# A nanobody against a Chroococcales nucleotidyltransferase

The target is a nucleotidyltransferase from Chroococcales.

Target sequence: MSTALDLSQEQWSSYKGAKLPAIQSDHERWQRGWQVAYFLAHLLREQFGATQVAVFGSLSNREDFDIYSDLDLIVWGIHPTRFYQAVAAVTAVSNEFEVDLVDGDTPPLHLSKSLSGALAI

Starting nanobody, numbered sequentially like the target: QVQLVESGGGLVQAGGSLRLSCAASRSTSNFIIMGWYRQAPGKQRELVADIVLETLMVYADSVKGRFTIARDNAKNTAYLQMNSLKPEDTAVYYCNAFEKGLLSGALWGQGTQVTVSS

Folding the sequences together gives this model.
Amino acid sequence: MSTALDLSQEQWSSYKGAKLPAIQSDHERWQRGWQVAYFLAHLLREQFGATQVAVFGSLSNREDFDIYSDLDLIVWGIHPTRFYQAVAAVTAVSNEFEVDLVDGDTPPLHLSKSLSGALAI
Amino acid sequence: QVQLVESGGGLVQAGGSLRLSCAASRSTSNFIIMGWYRQAPGKQRELVADIVLETLMVYADSVKGRFTIARDNAKNTAYLQMNSLKPEDTAVYYCNAFEKGLLSGALWGQGTQVTVSS
């Protein structure tokens, strides 16, 4: 069954090459970041077998989000031999956002507080 | 194509209340964000409130404590409860939404007029 989120290869290529309008406000950028995050979660599930994905950091708290903020995602269930490929895939999707992908199966200890506010997507 | 239709606007005395509705032509469970913006004559469109998923709300400072955003996915509708209205709240109110899994940006409604008389 197709999901509501299916994109054709042509739509993928068109989006990656399109010039987005200049960022008009931090809030509008935050909204676009959420849309990209959900797209990445779908990609991680469908292409890499992710069992759970969550956002953390400034995306999950609007007051911390600014024009320079990255998208911070944590993911579980990706086979260790494929994690680098998953990182490459998610970082290639958007020209607007840098993406930080954390392996939830082996999380860095220094992020434990940042991850307490993570939102499953 | 998905459409958003606002309703519930009108003329109200200062101190009064209105409830705006934004009905979607598709299930709102597919929306990441639903929100409200407003535009007064001669001014830029500004955020009023957003709700991300069903729990993360963002409000403009000028409406905090007076306005409440909610969504009801069973009715495919978002609501903006506006209490303690002031003349400065007079504007056209627009609903917007962002769909999951699309990278197409926001969908926008046509707007509903709210006029608050002193």
């Amino acid at each position: 069954m197709s999901t509501a989120l299916d994109l054709s290869q042509e739509q993928w290529s068109s989006y990656k090459g399109a010039k987005l309008p200049a960022i008009q406000s931090d809030h509008e950028r935050w909204q676009r970041g959420w849309q990209v995050a959900y797209f990445l979660a779908h990609l991680l599930r469908e292409q890499f077998g992710a069992t759970q994905v969550a956002v953390f950091g400034s995306l999950s708290n609007r007051e911390d989000f600014d024009i320079y903020s990255d998208l911070d995602l944590i993911v579980w269930g990706i086979h260790p031999t494929r994690f680098y490929q998953a990182v490459a895939a998610v970082t290639a999707v958007s020209n607007e956002f840098e993406v930080d992908l954390v392996d939830g199966d082996t999380p860095p200890l220094h992020l434990s507080k940042s991850l307490s506010g993570a939102l499953a997507i | 194509q998905v459409q958003l239709v606002e309703s519930g606007g009108g003329l109200v005395q200062a101190g009064g209340s209105l409830r705006l509705s934004c009905a979607a032509s598709r299930s709102t469970s597919n929306f990441i964000i639903m929100g409200w913006y407003r535009q007064a004559p001669g001014k830029q469109r500004e955020l009023v409130a957003d709700i991300v998923l069903e729990t993360l709300m963002v409000y403009a400072d000028s409406v905090k404590g007076r306005f409440t955003i909610a969504r009801d996915n069973a009715k495919n509708t978002a609501y903006l409860q506006m209490n303690s209205l002031k003349p400065e709240d007079t504007a056209v109110y627009y609903c917007n939404a962002f769909e999951k899994g699309l990278l197409s940006g926001a969908l926008w409604g046509q707007g509903t007029q709210v006029t608050v008389s002193s």

Every structure and binding outcome here is a computational prediction, and none comes from an assay.

## CDR2 and its neighbouring loops

Round 1 puts asparagine in place of the binder's Asp50 and leucine in place of Gly101. The likely effect is that binding gets much weaker. In the starting design, Asp50 in CDR2 hydrogen-bonds to the target's His27 and Gln31, while Gly101 in CDR3 only grazes target Phe39. Asparagine keeps aspartate's shape but loses its charge and trades an acceptor for a donor, which might upset those bonds. The variant cannot be placed reliably, however, and either replacement could be responsible.

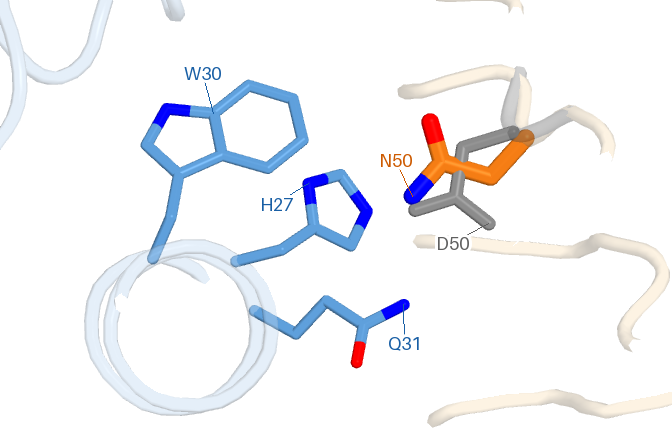
Asparagine in place of Asp50, laid onto the earlier pose by target His27, Trp30 and Gln31, with the old side chain gray, the new one orange and target residues blue. Here and below, any dashes link polar atoms that lie close in one sampled model; the text goes by what most predictions agree on, which may be fewer bonds.

Round 2 returns to the start with arginine in place of Ile33, alanine in place of Glu99 and phenylalanine in place of Leu102. Once these are made, the binder is predicted to grip far more loosely. Ile33 in CDR1 lies against the target's Gln31 and Trp34, and the other two residues bond to target Gln35 through the backbone. A long, charged arginine may suit that snug spot poorly, but there is no dependable model to check.

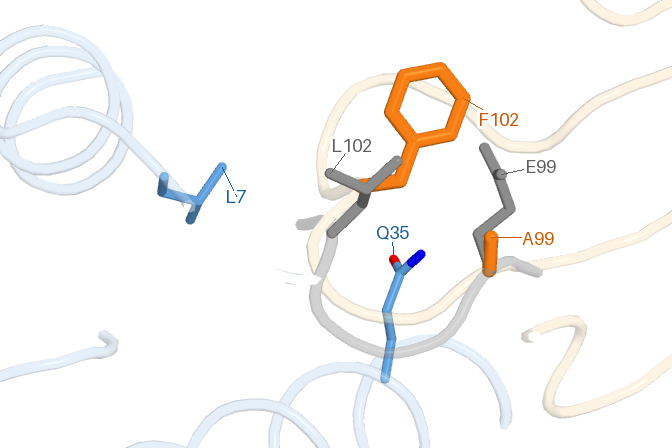
Phenylalanine in place of Leu102 and alanine in place of Glu99, laid onto the earlier pose by target Leu7 and Gln35.

Round 3 tries tryptophan in place of Ile32. Introduced into this binder, it is a predicted setback. The CDR1 isoleucine nestles against the target's Trp34, Gln35 and Tyr38, whereas tryptophan keeps only Tyr38. Binder Leu56 gains a contact with target Trp34, but CDR3 loses Leu103's contact with target Tyr15 and Gly105's bond to Gln35. The indole is probably too broad for this site.

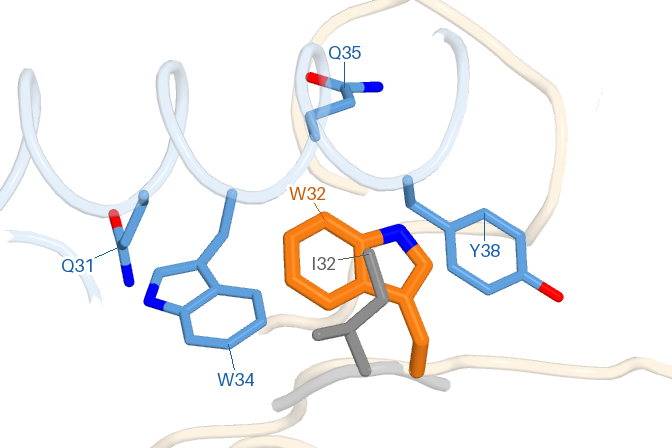
Tryptophan in place of Ile32, with target Gln31, Trp34, Gln35 and Tyr38.

In round 4, a variant with tyrosine in place of Asp50, leucine in place of Phe98 and phenylalanine in place of Leu102 is built from the starting design. It is predicted to be much the weaker binder. It replaces both the carboxylate serving the target's His27 and Gln31 and the CDR3 ring resting on Gln31 and Gln35. No trustworthy pose emerges, so the cause stays open.

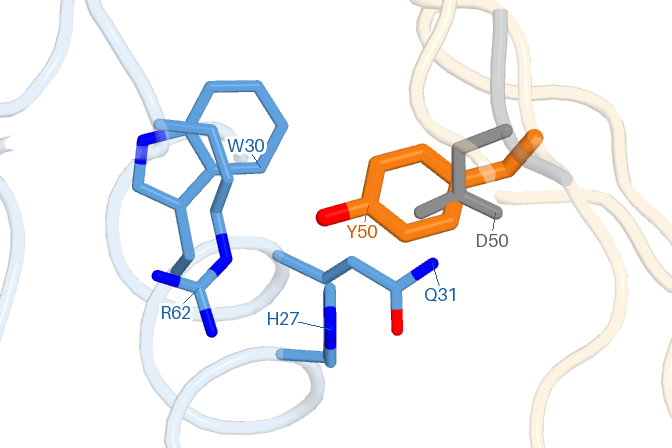
Tyrosine in place of Asp50, with target His27, Trp30, Gln31 and Arg62.

## CDR3 and the target's Gln31 and Gln35

Round 5 brings histidine in place of Asn96 and glutamine in place of Leu102. Given this pair, predicted binding rises. His96 only brushes target Gln31, as asparagine did, and Gln102 keeps the backbone bond to target Gln35. Elsewhere, binder Ser104 bonds to Gln35 while Glu99 and Gly105 let go, and Leu56 reaches target Ser60. The loop may be settling differently, though the contacts do not say which replacement helps. Both are carried forward in the best design so far.

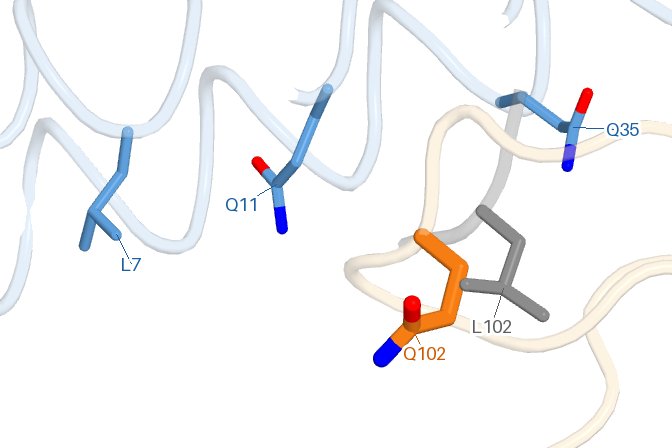
Glutamine in place of Leu102, with target Leu7, Gln11 and Gln35.

Round 6 adds methionine in place of Asp50, histidine in place of Glu99 and isoleucine in place of Gly101. The likely effect is that binding gets far weaker. Met50 touches the target's His27, Trp30 and Gln31 without aspartate's hydrogen bonds, and binder Leu56 and Val58 lose target Ser60 and His27, respectively. His99 gains a backbone bond to target Gln35, while Ile101 hardly meets Phe39. Leaving polar partners against a greasy side chain is a plausible cost, though not an isolated one.

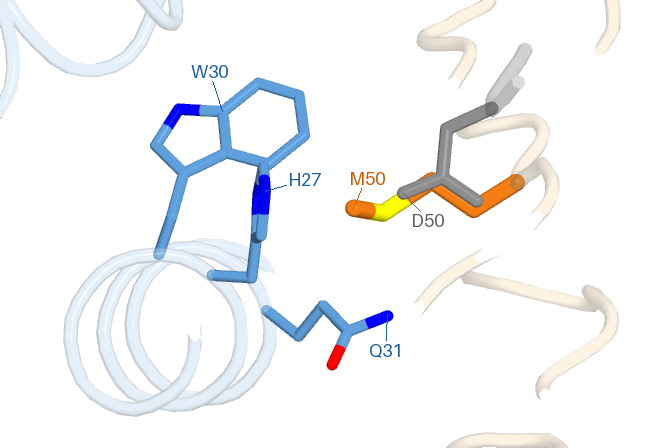
Methionine in place of Asp50, with target His27, Trp30 and Gln31.

Round 7 tests tyrosine in place of Phe98. With it, the binder is expected to grip about as tightly as the best design so far. The ring still lies on the target's Gln31 and Gln35, and now also hydrogen-bonds to Gln31. The pose shifts: binder Glu99 regains its bond to Gln35, but Leu103 loses touch with that residue and Leu56 with target Ser60. Gains and losses seem to cancel, and Phe98 stays.

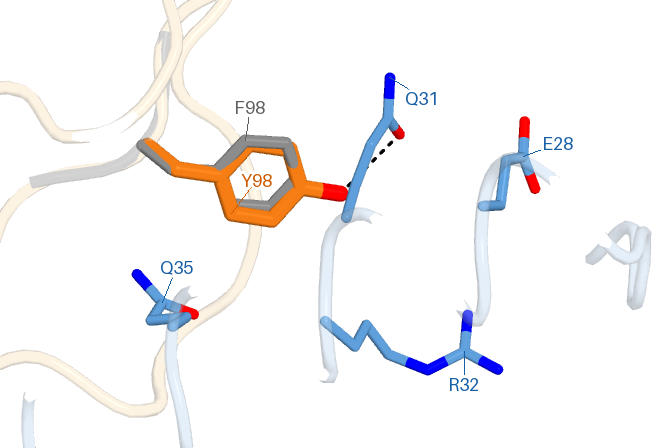
Tyrosine in place of Phe98, the old binder laid onto the new pose, with target Glu28, Gln31, Arg32 and Gln35.

## The nonpolar contacts around position 50

Round 8 combines leucine in place of Ile33, serine in place of Leu56 and valine in place of Phe98. Together they are a large predicted setback. Leu56 in CDR2 covers the target's Trp30, Trp34 and Ser60, whereas serine only skims Ser60 and Leu119. Leu33 still meets target Gln31, but Val98 no longer does, and in the shifted pose binder Gln102 loses its bond to Gln35. Shrinking two hydrophobic side chains probably leaves too little covered.

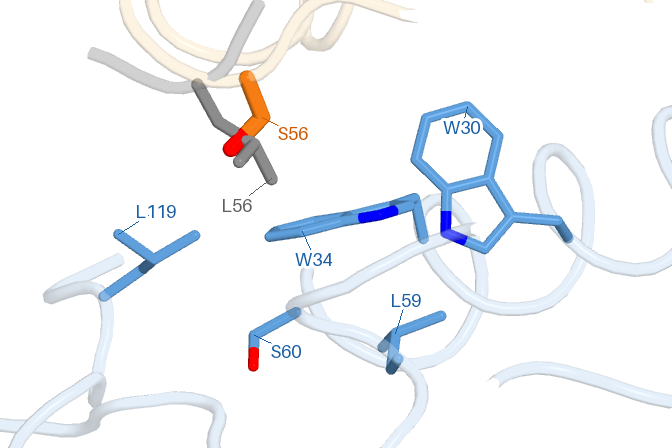
Serine in place of Leu56, with target Trp30, Trp34, Leu59, Ser60 and Leu119.

The round 9 variant has serine in place of Asp50, leucine in place of Phe98 and threonine in place of Ser104. Against the best design so far, it is predicted to be by far the weaker binder. Serine may be too short to bridge the target's His27 and Gln31, and the other replacements alter residues meeting target Gln35. Without a credible placement, this remains conjecture.

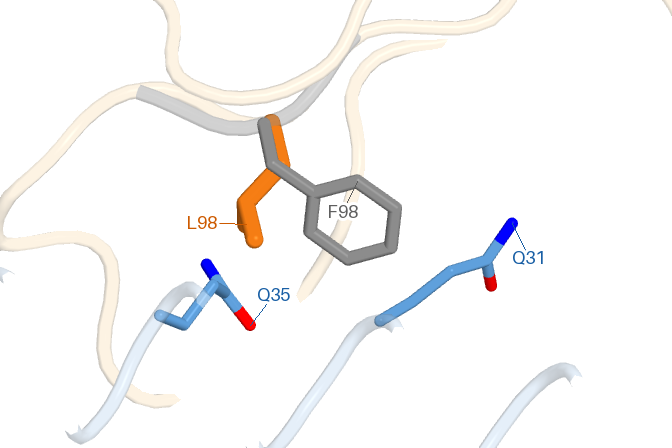
Leucine in place of Phe98, laid onto the earlier pose by target Gln31 and Gln35.

Round 10 uses serine in place of Ile33, leucine in place of Phe98 and proline in place of Leu103. Given these, predicted binding drops. Leu98 preserves the contacts with target Gln31 and Gln35, but Ser33 makes no lasting contact. Leu103 in CDR3 spans the target's Tyr15, Gln35, Val36 and Phe39, whereas proline reaches only Leu7. The pose shifts, and binder Ser104 loses its bond to Gln35. New CDR2 contacts with target Trp34 and Leu119 apparently do not repay these losses.

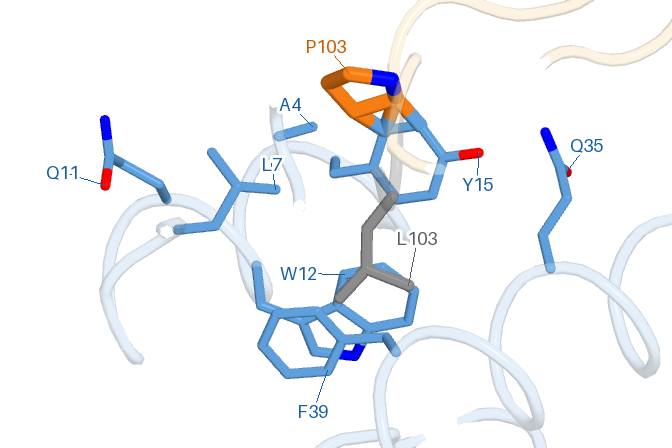
Proline in place of Leu103, with target Ala4, Leu7, Gln11, Trp12, Tyr15, Gln35 and Phe39.

Round 11 makes one replacement, tyrosine in place of Asp50. Its likely effect is that binding gets much weaker. The ring leans on the target's Trp30 and Gln31, but the hydrogen bonds to His27 and Gln31 vanish. As the binder shifts, Ile32, Leu56 and Val58 lose target Gln35, Ser60 and His27, respectively. Here the cost belongs to position 50 alone, probably through both added bulk and lost polar pairing.

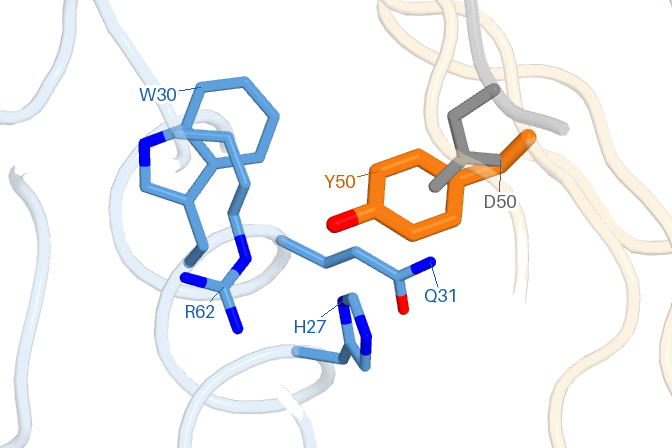
Tyrosine in place of Asp50 as a single replacement, with target His27, Trp30, Gln31 and Arg62.

## The loops along the target's helical face

Round 12 places glutamine where Gly101 was. Once this is made, the binder should, by prediction, grip about as tightly as the best design so far. Glycine scarcely reaches target Phe39, and glutamine finds no steady partner, presumably remaining in solvent. A backbone bond appears between framework Arg45 and target Gln24 without evident benefit, so Gly101 stays.

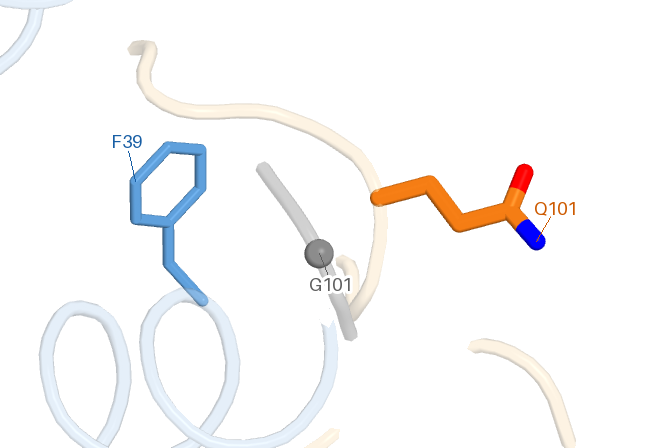
Glutamine in place of Gly101, with target Phe39.

Round 13 pairs lysine in place of Ile32 with threonine in place of Asp50. Introduced into this binder, they are a predicted setback. The nanobody docks differently, with Lys32 by target Leu119 and Thr50 by target Tyr38. Both positions abandon their original partners, suggesting that the new side chains together cannot sustain the earlier arrangement.

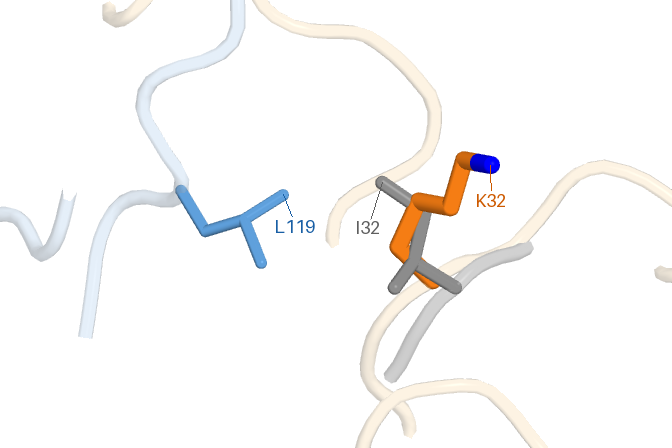
Lysine in place of Ile32, the old binder laid onto the new pose, with target Leu119.

For round 14, a variant with threonine in place of Gln102 is built from the best design so far. It is predicted to be the stronger binder. Position 102 keeps its backbone bond to target Gln35, and binder Glu99 and Gly105 regain theirs as Ser104 lets go. With no new side-chain contact to explain the gain, β-branched threonine may work by steadying the loop. Thr102 is carried forward.

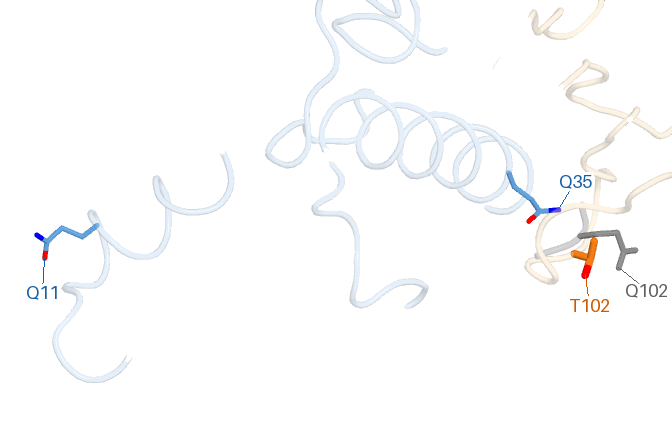
Threonine in place of Gln102, with target Gln11 and Gln35.

Round 15 has threonine in place of Asp50 and tyrosine in place of Leu53. Given these, predicted binding drops sharply. Thr50 still hydrogen-bonds to the target's His27 and Gln31, but the pose shifts, and Tyr53 in CDR2 only grazes target Tyr38, against which leucine rested. Keeping those bonds is evidently not enough. The lost charge, the poorer fit at position 53, or both could be responsible.

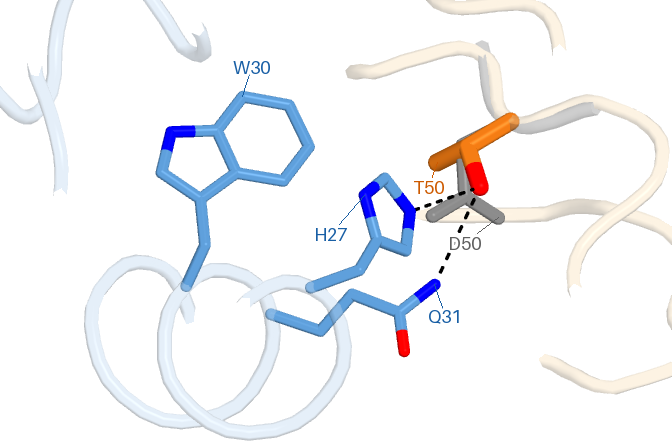
Threonine in place of Asp50, the old binder laid onto the new pose, with target His27, Trp30 and Gln31.

Round 16 tries leucine in place of Gly105. The likely effect is that binding gets weaker. Glycine's backbone bonds to target Gln35, whereas leucine has no stable contact. In the shifted pose, binder Glu99 and Thr102 also release Gln35, although Ser104 engages it. Glycine may permit a backbone shape that leucine resists.

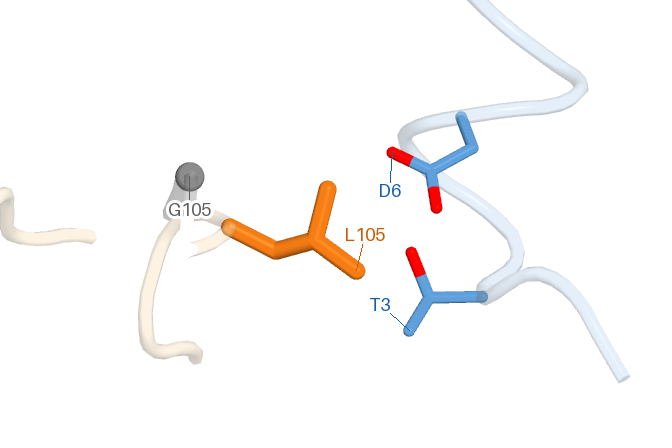
Leucine in place of Gly105, the old binder laid onto the new pose, with target Thr3 and Asp6.

Round 17 brings leucine in place of Ile32, isoleucine in place of Phe98 and leucine in place of Gly101. Once these are made, the binder is predicted to grip more tightly than the best design so far. Leu32 and Ile98 keep their predecessors' contacts, while Leu101 reaches the target's Tyr38 and His42. Binder Leu56 gains target Leu119, and framework Lys64 forms a salt bridge with target Glu63. Binder Ser104 bonds to Gln35 as Glu99 lets go, while Ile33 and Leu103 lose target Trp34 and Phe39, respectively. Leu101's added packing is an attractive explanation, but it is not isolated, and it did not rescue round 1. All three are carried forward.

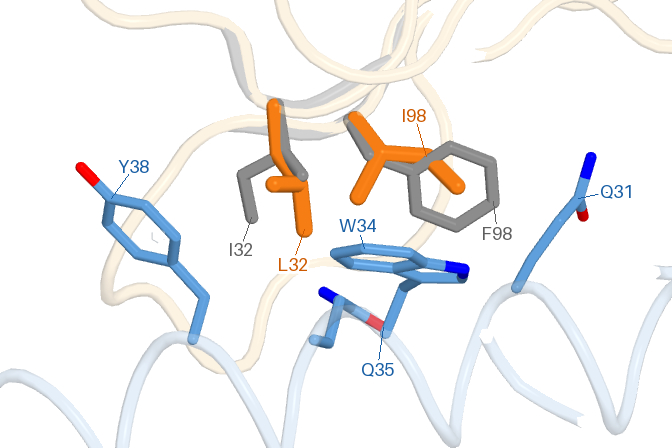
Leucine in place of Ile32 and isoleucine in place of Phe98, the old binder laid onto the new pose, with target Gln31, Trp34, Gln35 and Tyr38.

Round 18 sets proline in place of Leu32, tyrosine in place of Asp50 and methionine in place of Ser104. Together they are a large predicted setback. The old residues meet the target's Trp34, Gln35 and Tyr38, bond to His27 and Gln31, and bond to Gln35, respectively. The variant has no reliable pose. Tyr50 was costly alone, and proline may also distort CDR1.

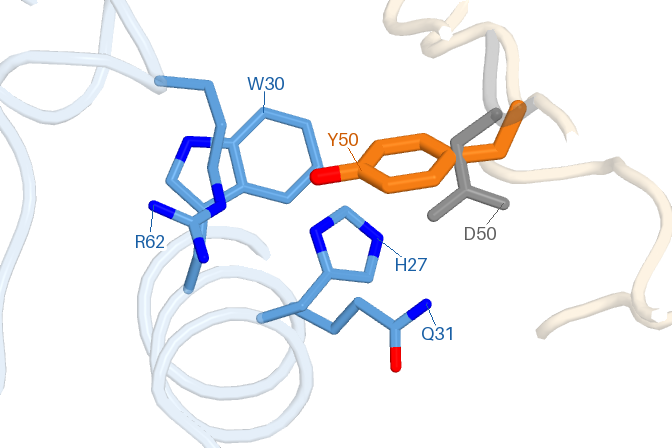
Tyrosine in place of Asp50, laid onto the earlier pose by target His27, Trp30, Gln31 and Arg62.

## The whole interface

The best design overall comes from round 17 and carries Leu32, His96, Ile98, Leu101 and Thr102. Its interface is modelled with confidence, and it is predicted to bind far better than the start.

Final sequence: QVQLVESGGGLVQAGGSLRLSCAASRSTSNFLIMGWYRQAPGKQRELVADIVLETLMVYADSVKGRFTIARDNAKNTAYLQMNSLKPEDTAVYYCHAIEKLTLSGALWGQGTQVTVSS

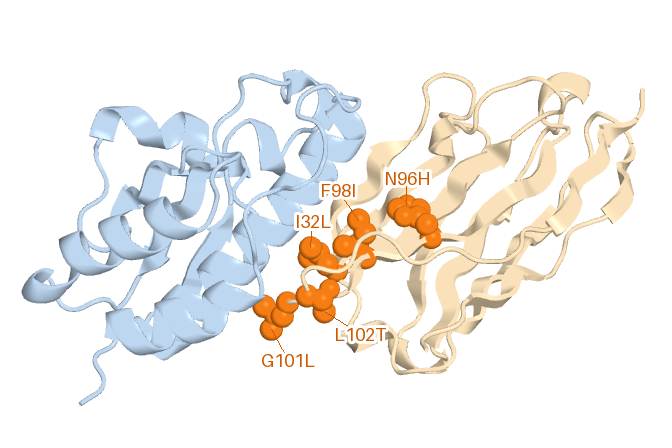
The final complex, with the target pale blue, the binder pale orange and side chains that differ from the start as orange spheres.

The predictions favor a binder that keeps Asp50 against the target's His27 and Gln31, with framework Tyr37 also bonding to Gln31. Every variant replacing Asp50 fares worse, although only tyrosine is tested alone. Around it, they favor medium-sized aliphatic side chains: binder Val52, Leu56 and Val58 over target Trp30, and leucine or isoleucine at 32 against Trp34, Gln35 and Tyr38. Position 98 accepts an aromatic ring or, in the final combination, isoleucine. Binder Leu101 by target Tyr38 and His42, and Lys64 opposite Glu63, extend the interface.

In CDR3, the predictions favor threonine at 102, glycine at 105 and a backbone able to bond to target Gln35, though the residue making that bond varies. They disfavor bulky rings at 32 and 50 and, less certainly because the replacements come in groups, serine at 33 or 56 and proline at 103.